The target is the cyclophilin TM1367-like domain-containing protein from the FCB group.

Target sequence: MALTILRTIRPSPTWQDTLISVREGQRVVFDVEEVWSPDMRDQIAWCGADGVYKHAAGDGYLLPGANVGSLVARIGDGPVFAVGARHDIISDHSGTLFLAMNDNPDFNCQAGKVVAQVILFDSA

Starting minibinder sequence: NGEGDPLLTLEEVLEALAELRDNMSDDAERIVRQALRSVQRFGSPALIKVIGMLGSIVQAYDRNGEIDPEDLARHLDQIVRQVERIIREARQ

Predicted complex (target, then binder):
Amino acid sequence: MALTILRTIRPSPTWQDTLISVREGQRVVFDVEEVWSPDMRDQIAWCGADGVYKHAAGDGYLLPGANVGSLVARIGDGPVFAVGARHDIISDHSGTLFLAMNDNPDFNCQAGKVVAQVILFDSA
Amino acid sequence: NGEGDPLLTLEEVLEALAELRDNMSDDAERIVRQALRSVQRFGSPALIKVIGMLGSIVQAYDRNGEIDPEDLARHLDQIVRQVERIIREARQ
């Protein structure tokens, strides 16, 4: 049995509380649509949840090495991981699902939004 | 050579990108460049985001000569969904 939840996520490096509880061992599937930008001044910065293609984030970002502008997540106190536009995981942690744009918190030129479909499966 | 290819309608761009996403081919760079030129010709503010997304891919081809097919397919899917949305909204 699966539960599907939709969440609109702002293009912000501030963690956004989705109010979705995830349990360790639970399968979670993400399907994310629409388009946002980490830099509204840069035409080629418009991207989906996979972020700006081949534009790896530096140390000041939520998830260094992942694309700038990508959708990232954490579950409870667990480590940050890349979600992208489609992702299928078995959670290693219990807690609230937080979502954000992989961006530098010192910047304030983001635009747009994405809509994440979060699909929760029964814990084995 | 994207220069010699005919310009596509927005629906033809959608079809070409969706087909490339589903059945990746050696023509990927040509198709993406053709799509970008086609979308740019419309001069429509509604297409700014699509132009940006295609432009990012073309920039990657310019830098690297090729793109991993799985990565390209994932990014194409996001573009296809956005073009579908624009077409749907224009029909209202």
């Amino acid at each position: 049995m699966a539960l599907t939840i939709l969440r609109t996520i702002r293009p912000s490096p501030t963690w956004q509380d989705t109010l979705i509880s995830v349990r360790e061992g639970q399968r979670v599937v993400f399907d994310v649509e629409e388009v946002w930008s980490p830099d509204m001044r840069d035409q080629i910065a418009w991207c989906g949840a996979d972020g700006v293609y081949k534009h790896a984030a530096g140390d000041g970002y939520l998830l260094p090495g992942a694309n700038v502008g990508s959708l990232v997540a954490r579950i409870g106190d667990g480590p940050v991981f890349a979600v992208g536009a489609r992702h299928d995981i078995i959670s290693d942690h219990s807690g609230t699902l937080f979502l954000a744009m992989n961006d530098n918190p010192d910047f304030n030129c983001q635009a747009g939004k994405v809509v994440a479909q979060v699909i929760l499966f029964d814990s084995a | 050579n994207g220069e010699g290819d005919p310009l596509l309608t927005l629906e033809e761009v959608l079809e070409a990108l969706a087909e490339l996403r589903d059945n990746m081919s050696d023509d990927a760079e040509r198709i993406v460049r053709q799509a970008l030129r086609s979308v740019q010709r419309f001069g429509s503010p509604a297409l700014i985001k699509v132009i940006g997304m295609l432009g990012s891919i073309v920039q990657a081809y310019d830098r690297n000569g090729e793109i991993d097919p799985e990565d390209l397919a994932r990014h194409l899917d996001q573009i296809v969904r956005q073009v579908e949305r624009i077409i749907r909204e224009a029909r209202q």

All structures and binding outcomes here are computational predictions, and none has been measured in an experiment.

What happens when the binder's third helix takes K49A and S56V? Lys49 rests against the target's Val35 and Trp46, while Ser56 grazes its Ile44, Val52 and Tyr53. The design scores below the parent sequence and yields no reliable bound model. Alanine may give up useful packing, but the two changes cannot be separated here.

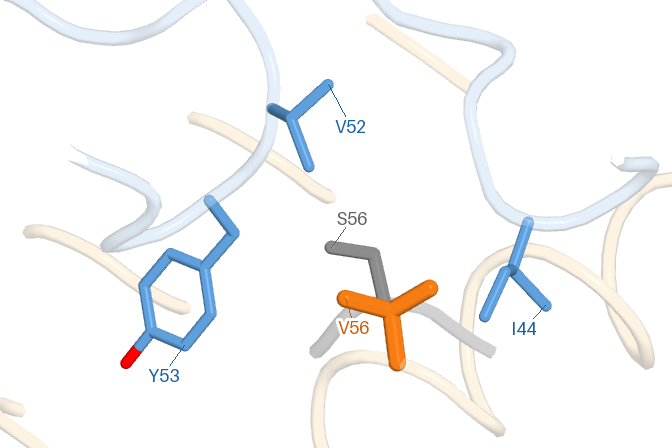
S56V is shown near target Ile44, Val52 and Tyr53, with the old side chain gray, the new one orange and target residues blue. Only one of the repeated predictions is pictured each time, with dashes for its possible hydrogen bonds; the description keeps to bonds found in a majority of the models.

How does the binder fare with I67K and R81Y? Ile67, in a loop, touches target Tyr53. Arg81, on helix 4, forms salt bridges with target Asp31 and Glu33, close to the like charge of target Arg86. The predicted effect is negative, and the binder's placement is too uncertain to show why.

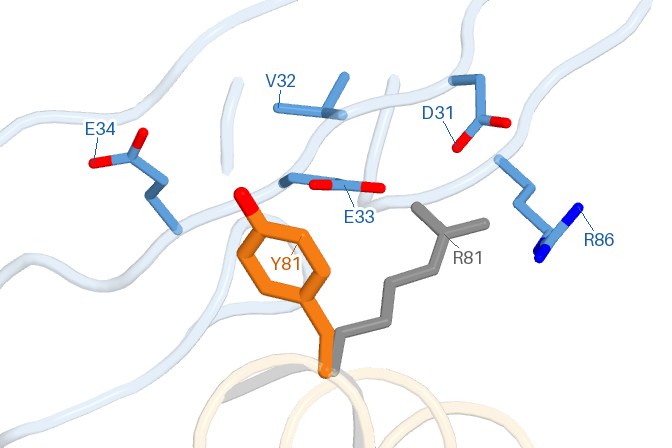
R81Y is overlaid on the parent pose beside target Asp31, Glu33 and Arg86.

What does R81Y do alone? It again replaces the arginine that bridges to target Asp31 and Glu33. Predicted affinity is lower, with no dependable pose. A neutral tyrosine cannot form salt bridges, so this acidic patch probably prefers a positive partner.

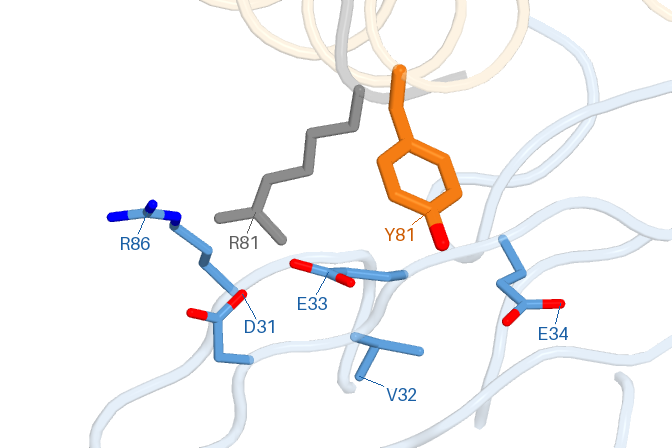
R81Y appears with target Asp31, Glu33 and Arg86.

What follows from pairing I51R with Q78D? The binder's Ile51, on helix 3, brushes target Gln43. Its Gln78, on helix 4, hydrogen-bonds to the backbone of target Ala49 and Asp50 and to the Asp50 side chain. The pair is computed to be unfavorable, and its contacts are unresolved. Aspartate might be too short for those bonds or be repelled by Asp50, though the arginine could also contribute.

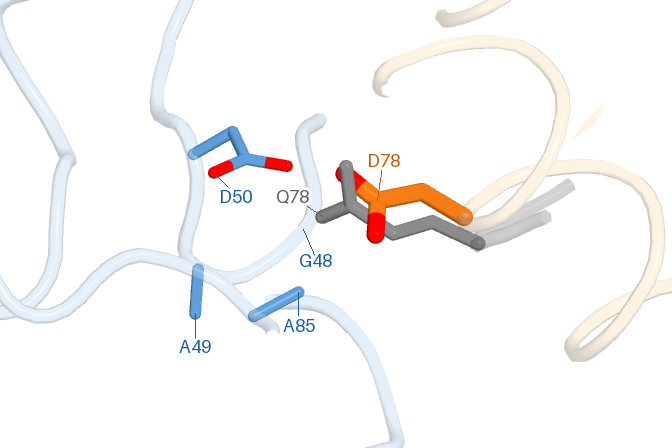
Q78D is drawn among target Gly48, Ala49, Asp50 and Ala85.

How does S56L compare with the parent sequence? The binder's serine only skims target Ile44, Val52 and Tyr53. Leucine is predicted to be damaging. These neighbors look suited to a hydrophobic side chain, and without a trustworthy pose the result stays unexplained.

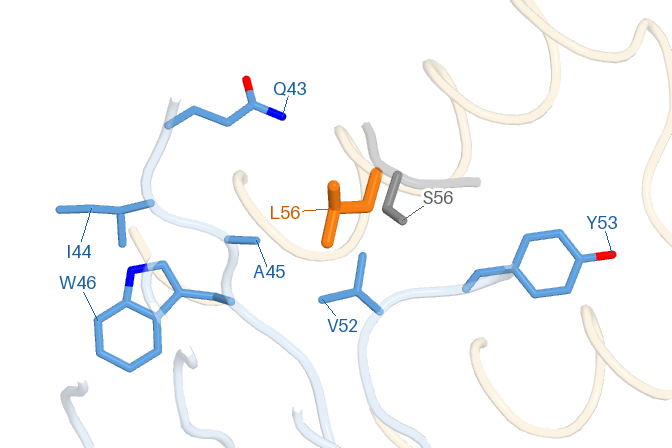
S56L is shown beside target Ile44, Trp46, Val52 and Tyr53.

What if the binder carries K49R and I67Y? Lys49 lies against target Val35 and Trp46, and Ile67 against target Tyr53. This design scores below the parent sequence and cannot be placed with confidence. Both replacements add bulk, so crowding is one possibility.

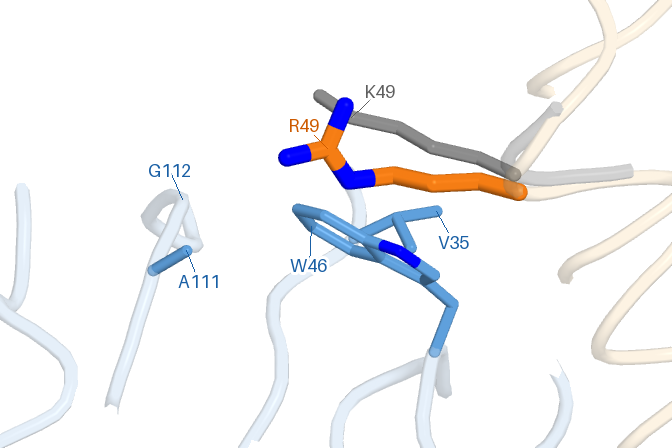
K49R is superimposed on the parent pose near target Val35 and Trp46.

What do D77Y and R85N do on helix 4? The binder's Asp77 pairs with target Arg86, and its Arg85 with target Glu33 and Glu34. Their joint predicted effect is negative. No convincing pose emerges, but removing two charges that complement the target is a plausible cause.

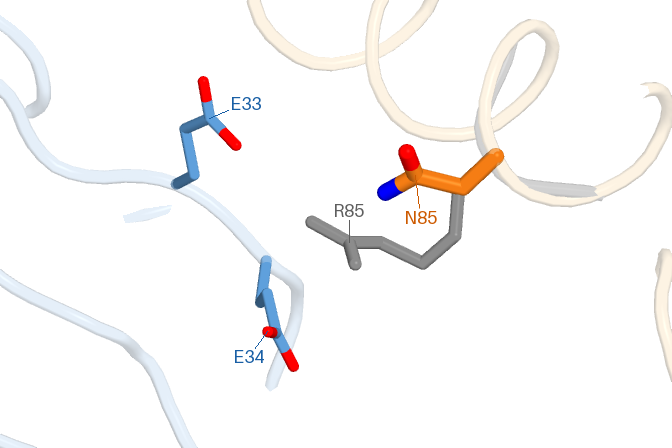
R85N is laid over the parent pose next to target Glu33 and Glu34.

How does helix 3 respond to K49W with S56I? Lys49 contacts target Val35 and Trp46, and Ser56 sits at the edge of target Ile44, Val52 and Tyr53. Predicted affinity is lower, and the binding geometry is uncertain. Simply adding hydrophobic bulk seems insufficient here.

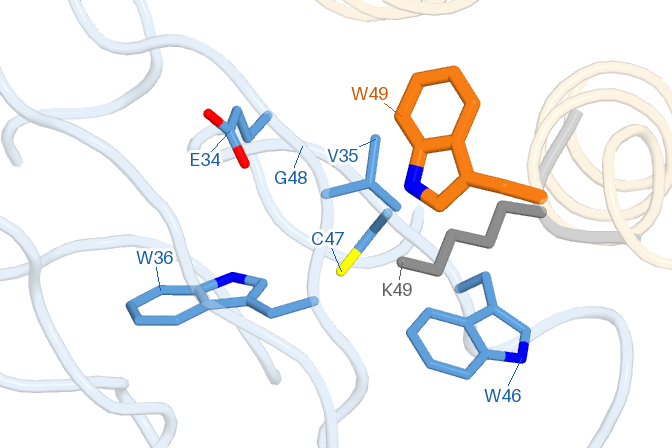
K49W is overlaid on the parent pose by target Val35, Trp36 and Trp46.

What comes of A60I together with Q78K? Ala60, on the binder's third helix, meets target Tyr53, while Gln78 hydrogen-bonds to target Ala49 and Asp50. The combination is predicted to be damaging and gives no reliable pose, so the starting binder remains the parent sequence. Lysine cannot accept hydrogen bonds as glutamine does, and isoleucine may crowd Tyr53; either could matter.

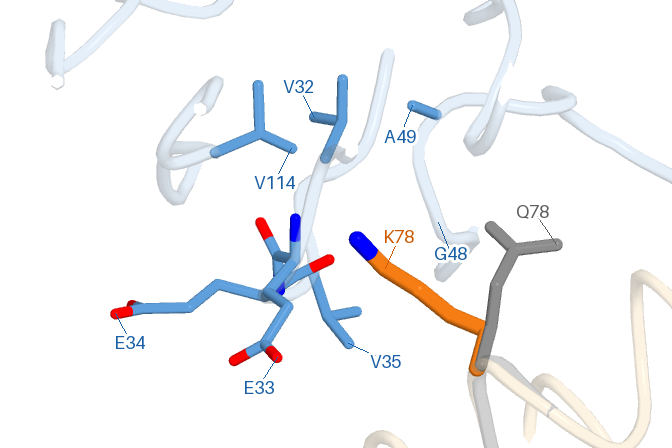
Q78K is placed on the parent pose near target Glu33, Glu34, Gly48 and Ala49.

What is the effect of R41A and I67A? Arg41, on the binder's second helix, has no lasting contact with the target, while Ile67 leans on target Tyr53. The design scores far above the parent sequence and replaces it. Ala41 makes no steady contact either, and Ala67 only grazes target Tyr53 and Lys54. Elsewhere, binder Ile57 now meets Tyr53, binder Gln59 reaches target Ile44, and the backbone of binder Glu66 hydrogen-bonds to Lys54. A smaller loop residue may let its neighbors settle closer, although neither change is tested alone.

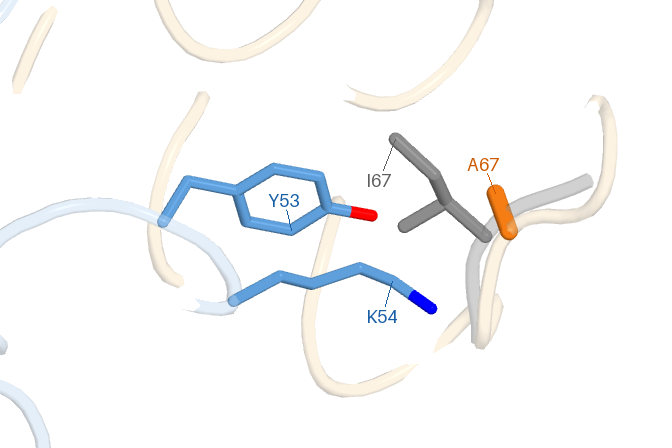
I67A is shown with target Tyr53 and Lys54.

With both alanines in place, what does K49P do? The binder's lysine rests on target Val35 and Trp46. Proline is predicted to be advantageous and joins the parent sequence. It keeps both contacts, although binder Ile48 loses a backbone hydrogen bond to target Gln43 and binder Gln59 eases away from target Ile44. The contacts alone do not explain the gain; perhaps the compact, rigid ring suits this nonpolar patch.

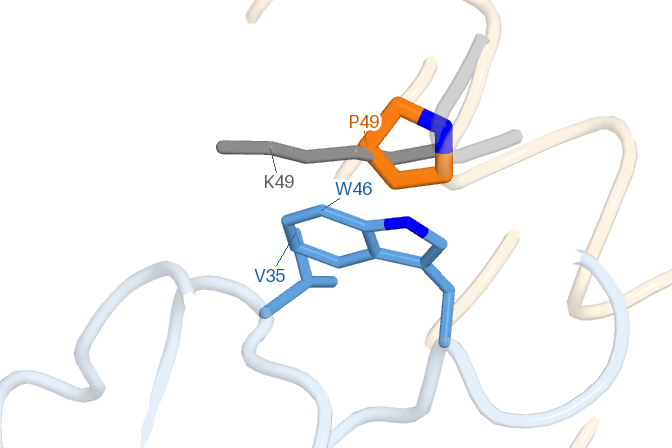
K49P appears beside target Val35 and Trp46.

How does Q82H fare on helix 4? The binder's Gln82 lies against target Val35. The change is predicted to be tolerated, with no clear gain, and is not kept. Histidine makes the same contact, suggesting that either side chain can cover the valine.

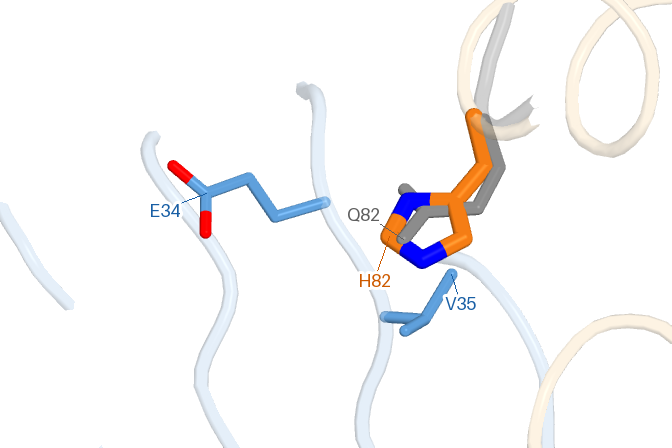
Q82H is drawn next to target Glu34 and Val35.

What about G52V and S56V on helix 3? Gly52 lightly touches target Gln43, Ile44 and Trp46, and Ser56 does the same with target Ile44, Val52 and Tyr53. Predicted affinity is about the same, and the parent sequence stays. The valine at binder position 52 packs against target Ile44, Ala45 and Trp46, and the one at 56 against target Val52 and Tyr53. Binder Met53 also reaches Trp46, but binder Gln78 loses its hydrogen bonds to target Asp50, which may cancel the added packing.

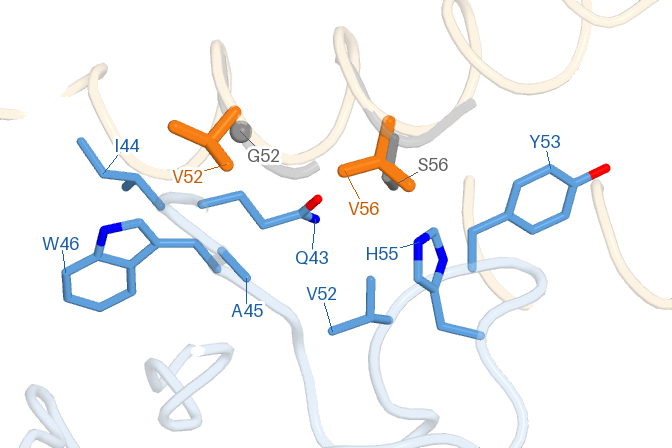
G52V and S56V are shown among target Ile44, Ala45, Trp46, Val52 and Tyr53.

What happens with M53Q and Q78H? Met53, on the binder's third helix, covers target Val35 and Cys47, and Gln78 hydrogen-bonds to target Ala49 and Asp50. The pair is computed to be strongly unfavorable. Gln53 retains only Cys47. His78 still touches target Gly48 but trades the old hydrogen bonds for bonding to the backbone of target Glu34, while binder Gln59 regains target Ile44. Lost nonpolar packing, lost hydrogen bonds or both could account for the drop.

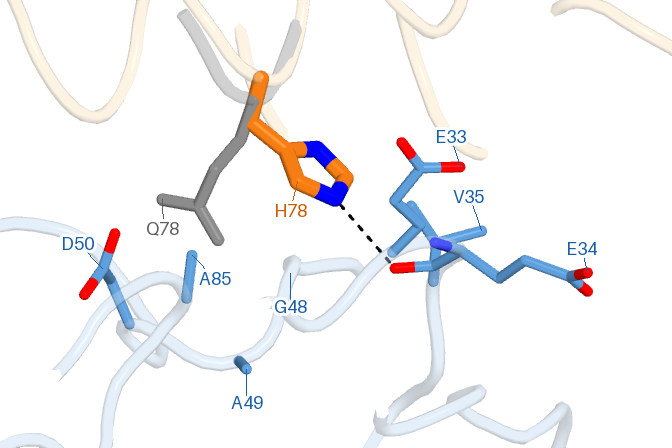
Q78H appears with target Glu34, Gly48, Ala49 and Asp50.

Where does Q59M leave the binder? Its Gln59, on helix 3, makes only glancing contact with target Ile44. The design scores level with the parent sequence and is set aside. Methionine packs more fully against Ile44, but that contact apparently adds little.

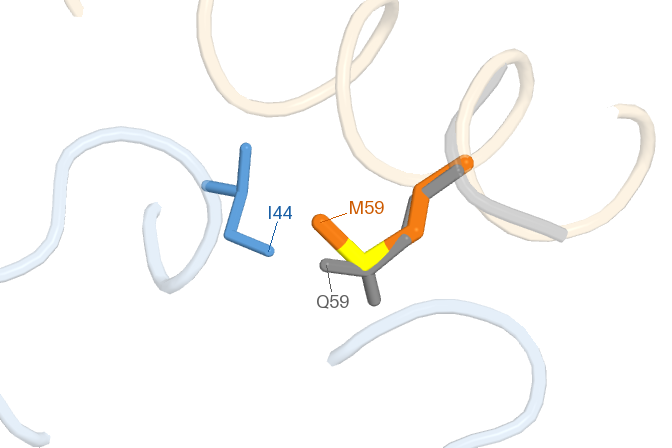
Q59M is shown beside target Ile44.

What results from combining P49K and H75Y? The binder's Pro49 sits on target Val35 and Trp46, and its His75, on helix 4, touches target Asp50 and Tyr53. The predicted effect is negative. Lys49 keeps proline's partners, but Tyr75 loses Asp50 and binder Leu72 leaves Tyr53. New contacts from binder Ile48, Gln59 and Asp71 to target Gln43, Ile44 and Lys54, respectively, do not compensate. Undoing the proline probably explains at least part of the loss, leaving tyrosine's share uncertain.

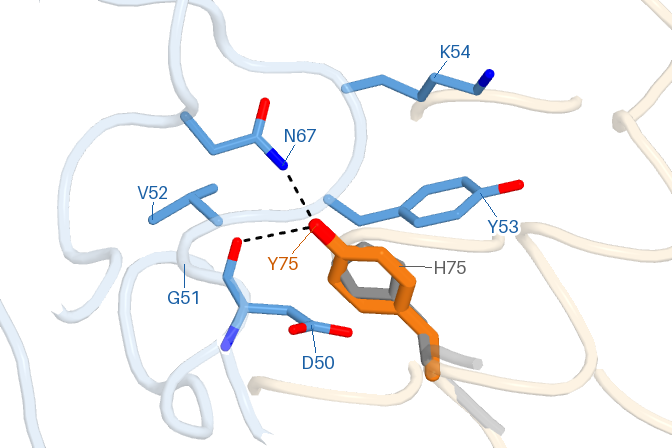
H75Y is drawn near target Asp50, Tyr53 and Lys54.

What does D71E do on helix 4? The binder's Asp71 just reaches target Tyr53 and Lys54. The predicted effect is neutral, and the change is not carried forward. The longer glutamate packs against both and hydrogen-bonds to the Lys54 backbone and target Asn67. Binder Asp68 adds a backbone hydrogen bond to Tyr53, and binder Arg74 a salt bridge to target Asp50. Such polar contacts may only repay the cost of displacing water.

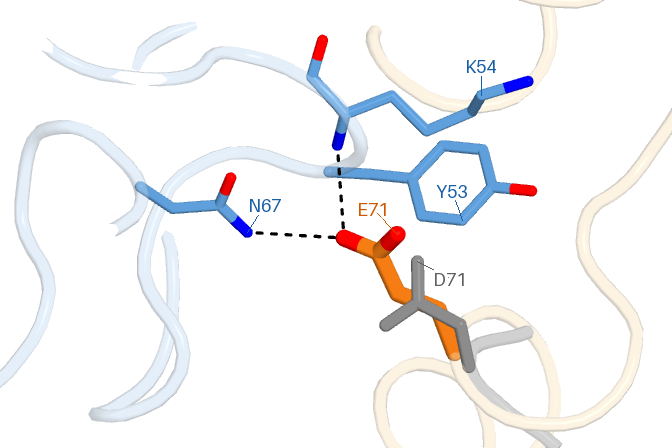
D71E appears with target Tyr53, Lys54 and Asn67.

How does the binder's loop take D68N? Asp68 brushes target Tyr53 and Lys54. Predicted affinity is essentially unchanged, so the parent sequence stands. Asparagine touches the same residues just as lightly, suggesting that the charge matters little here.

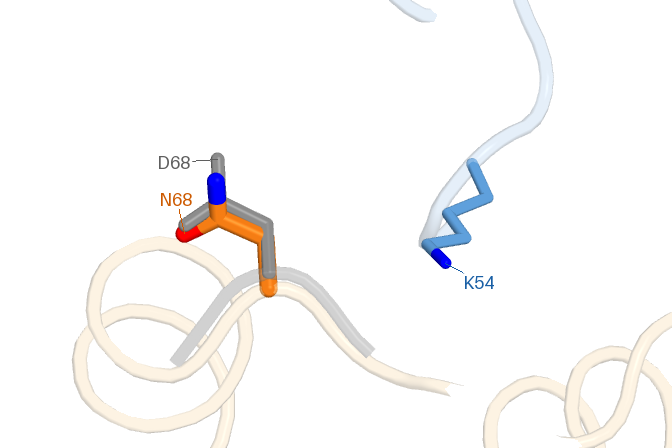
D68N is shown next to target Lys54.

The best design overall carries R41A, K49P and I67A, and its predicted affinity is far higher than that of the starting binder.

Final sequence: NGEGDPLLTLEEVLEALAELRDNMSDDAERIVRQALRSVQAFGSPALIPVIGMLGSIVQAYDRNGEADPEDLARHLDQIVRQVERIIREARQ

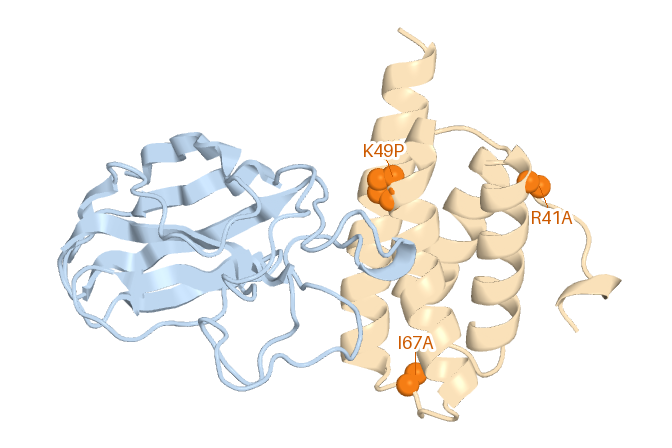
The final complex shows the target in pale blue and the binder in pale orange, with the R41A, K49P and I67A side chains as orange spheres.

For this target, the predictions favor a binder that combines nonpolar packing from helix 3 with matched polar groups on helix 4. In the confidently modeled final interface, binder Pro49 and Met53 cover target Val35, Trp46 and Cys47, while binder Ile57, Ala60, Leu72 and His75 gather around target Tyr53. Binder Gln78 supplies an amide that hydrogen-bonds to target Ala49 and Asp50. Complementary charges complete the fit: binder Asp77 with target Arg86, binder Arg81 with target Asp31 and Glu33, and binder Arg85 with target Glu34.

On the binder, the predictions favor proline at 49 and the alanine pair at 41 and 67. They disfavor leucine at 56 and tyrosine at 81, along with every tested combination that replaces Gln78, Met53 or His75 or removes the charges at 77 and 85. Positions 59, 68, 71 and 82 tolerate the substitutions tried, but extra contacts alone do not ensure higher predicted affinity.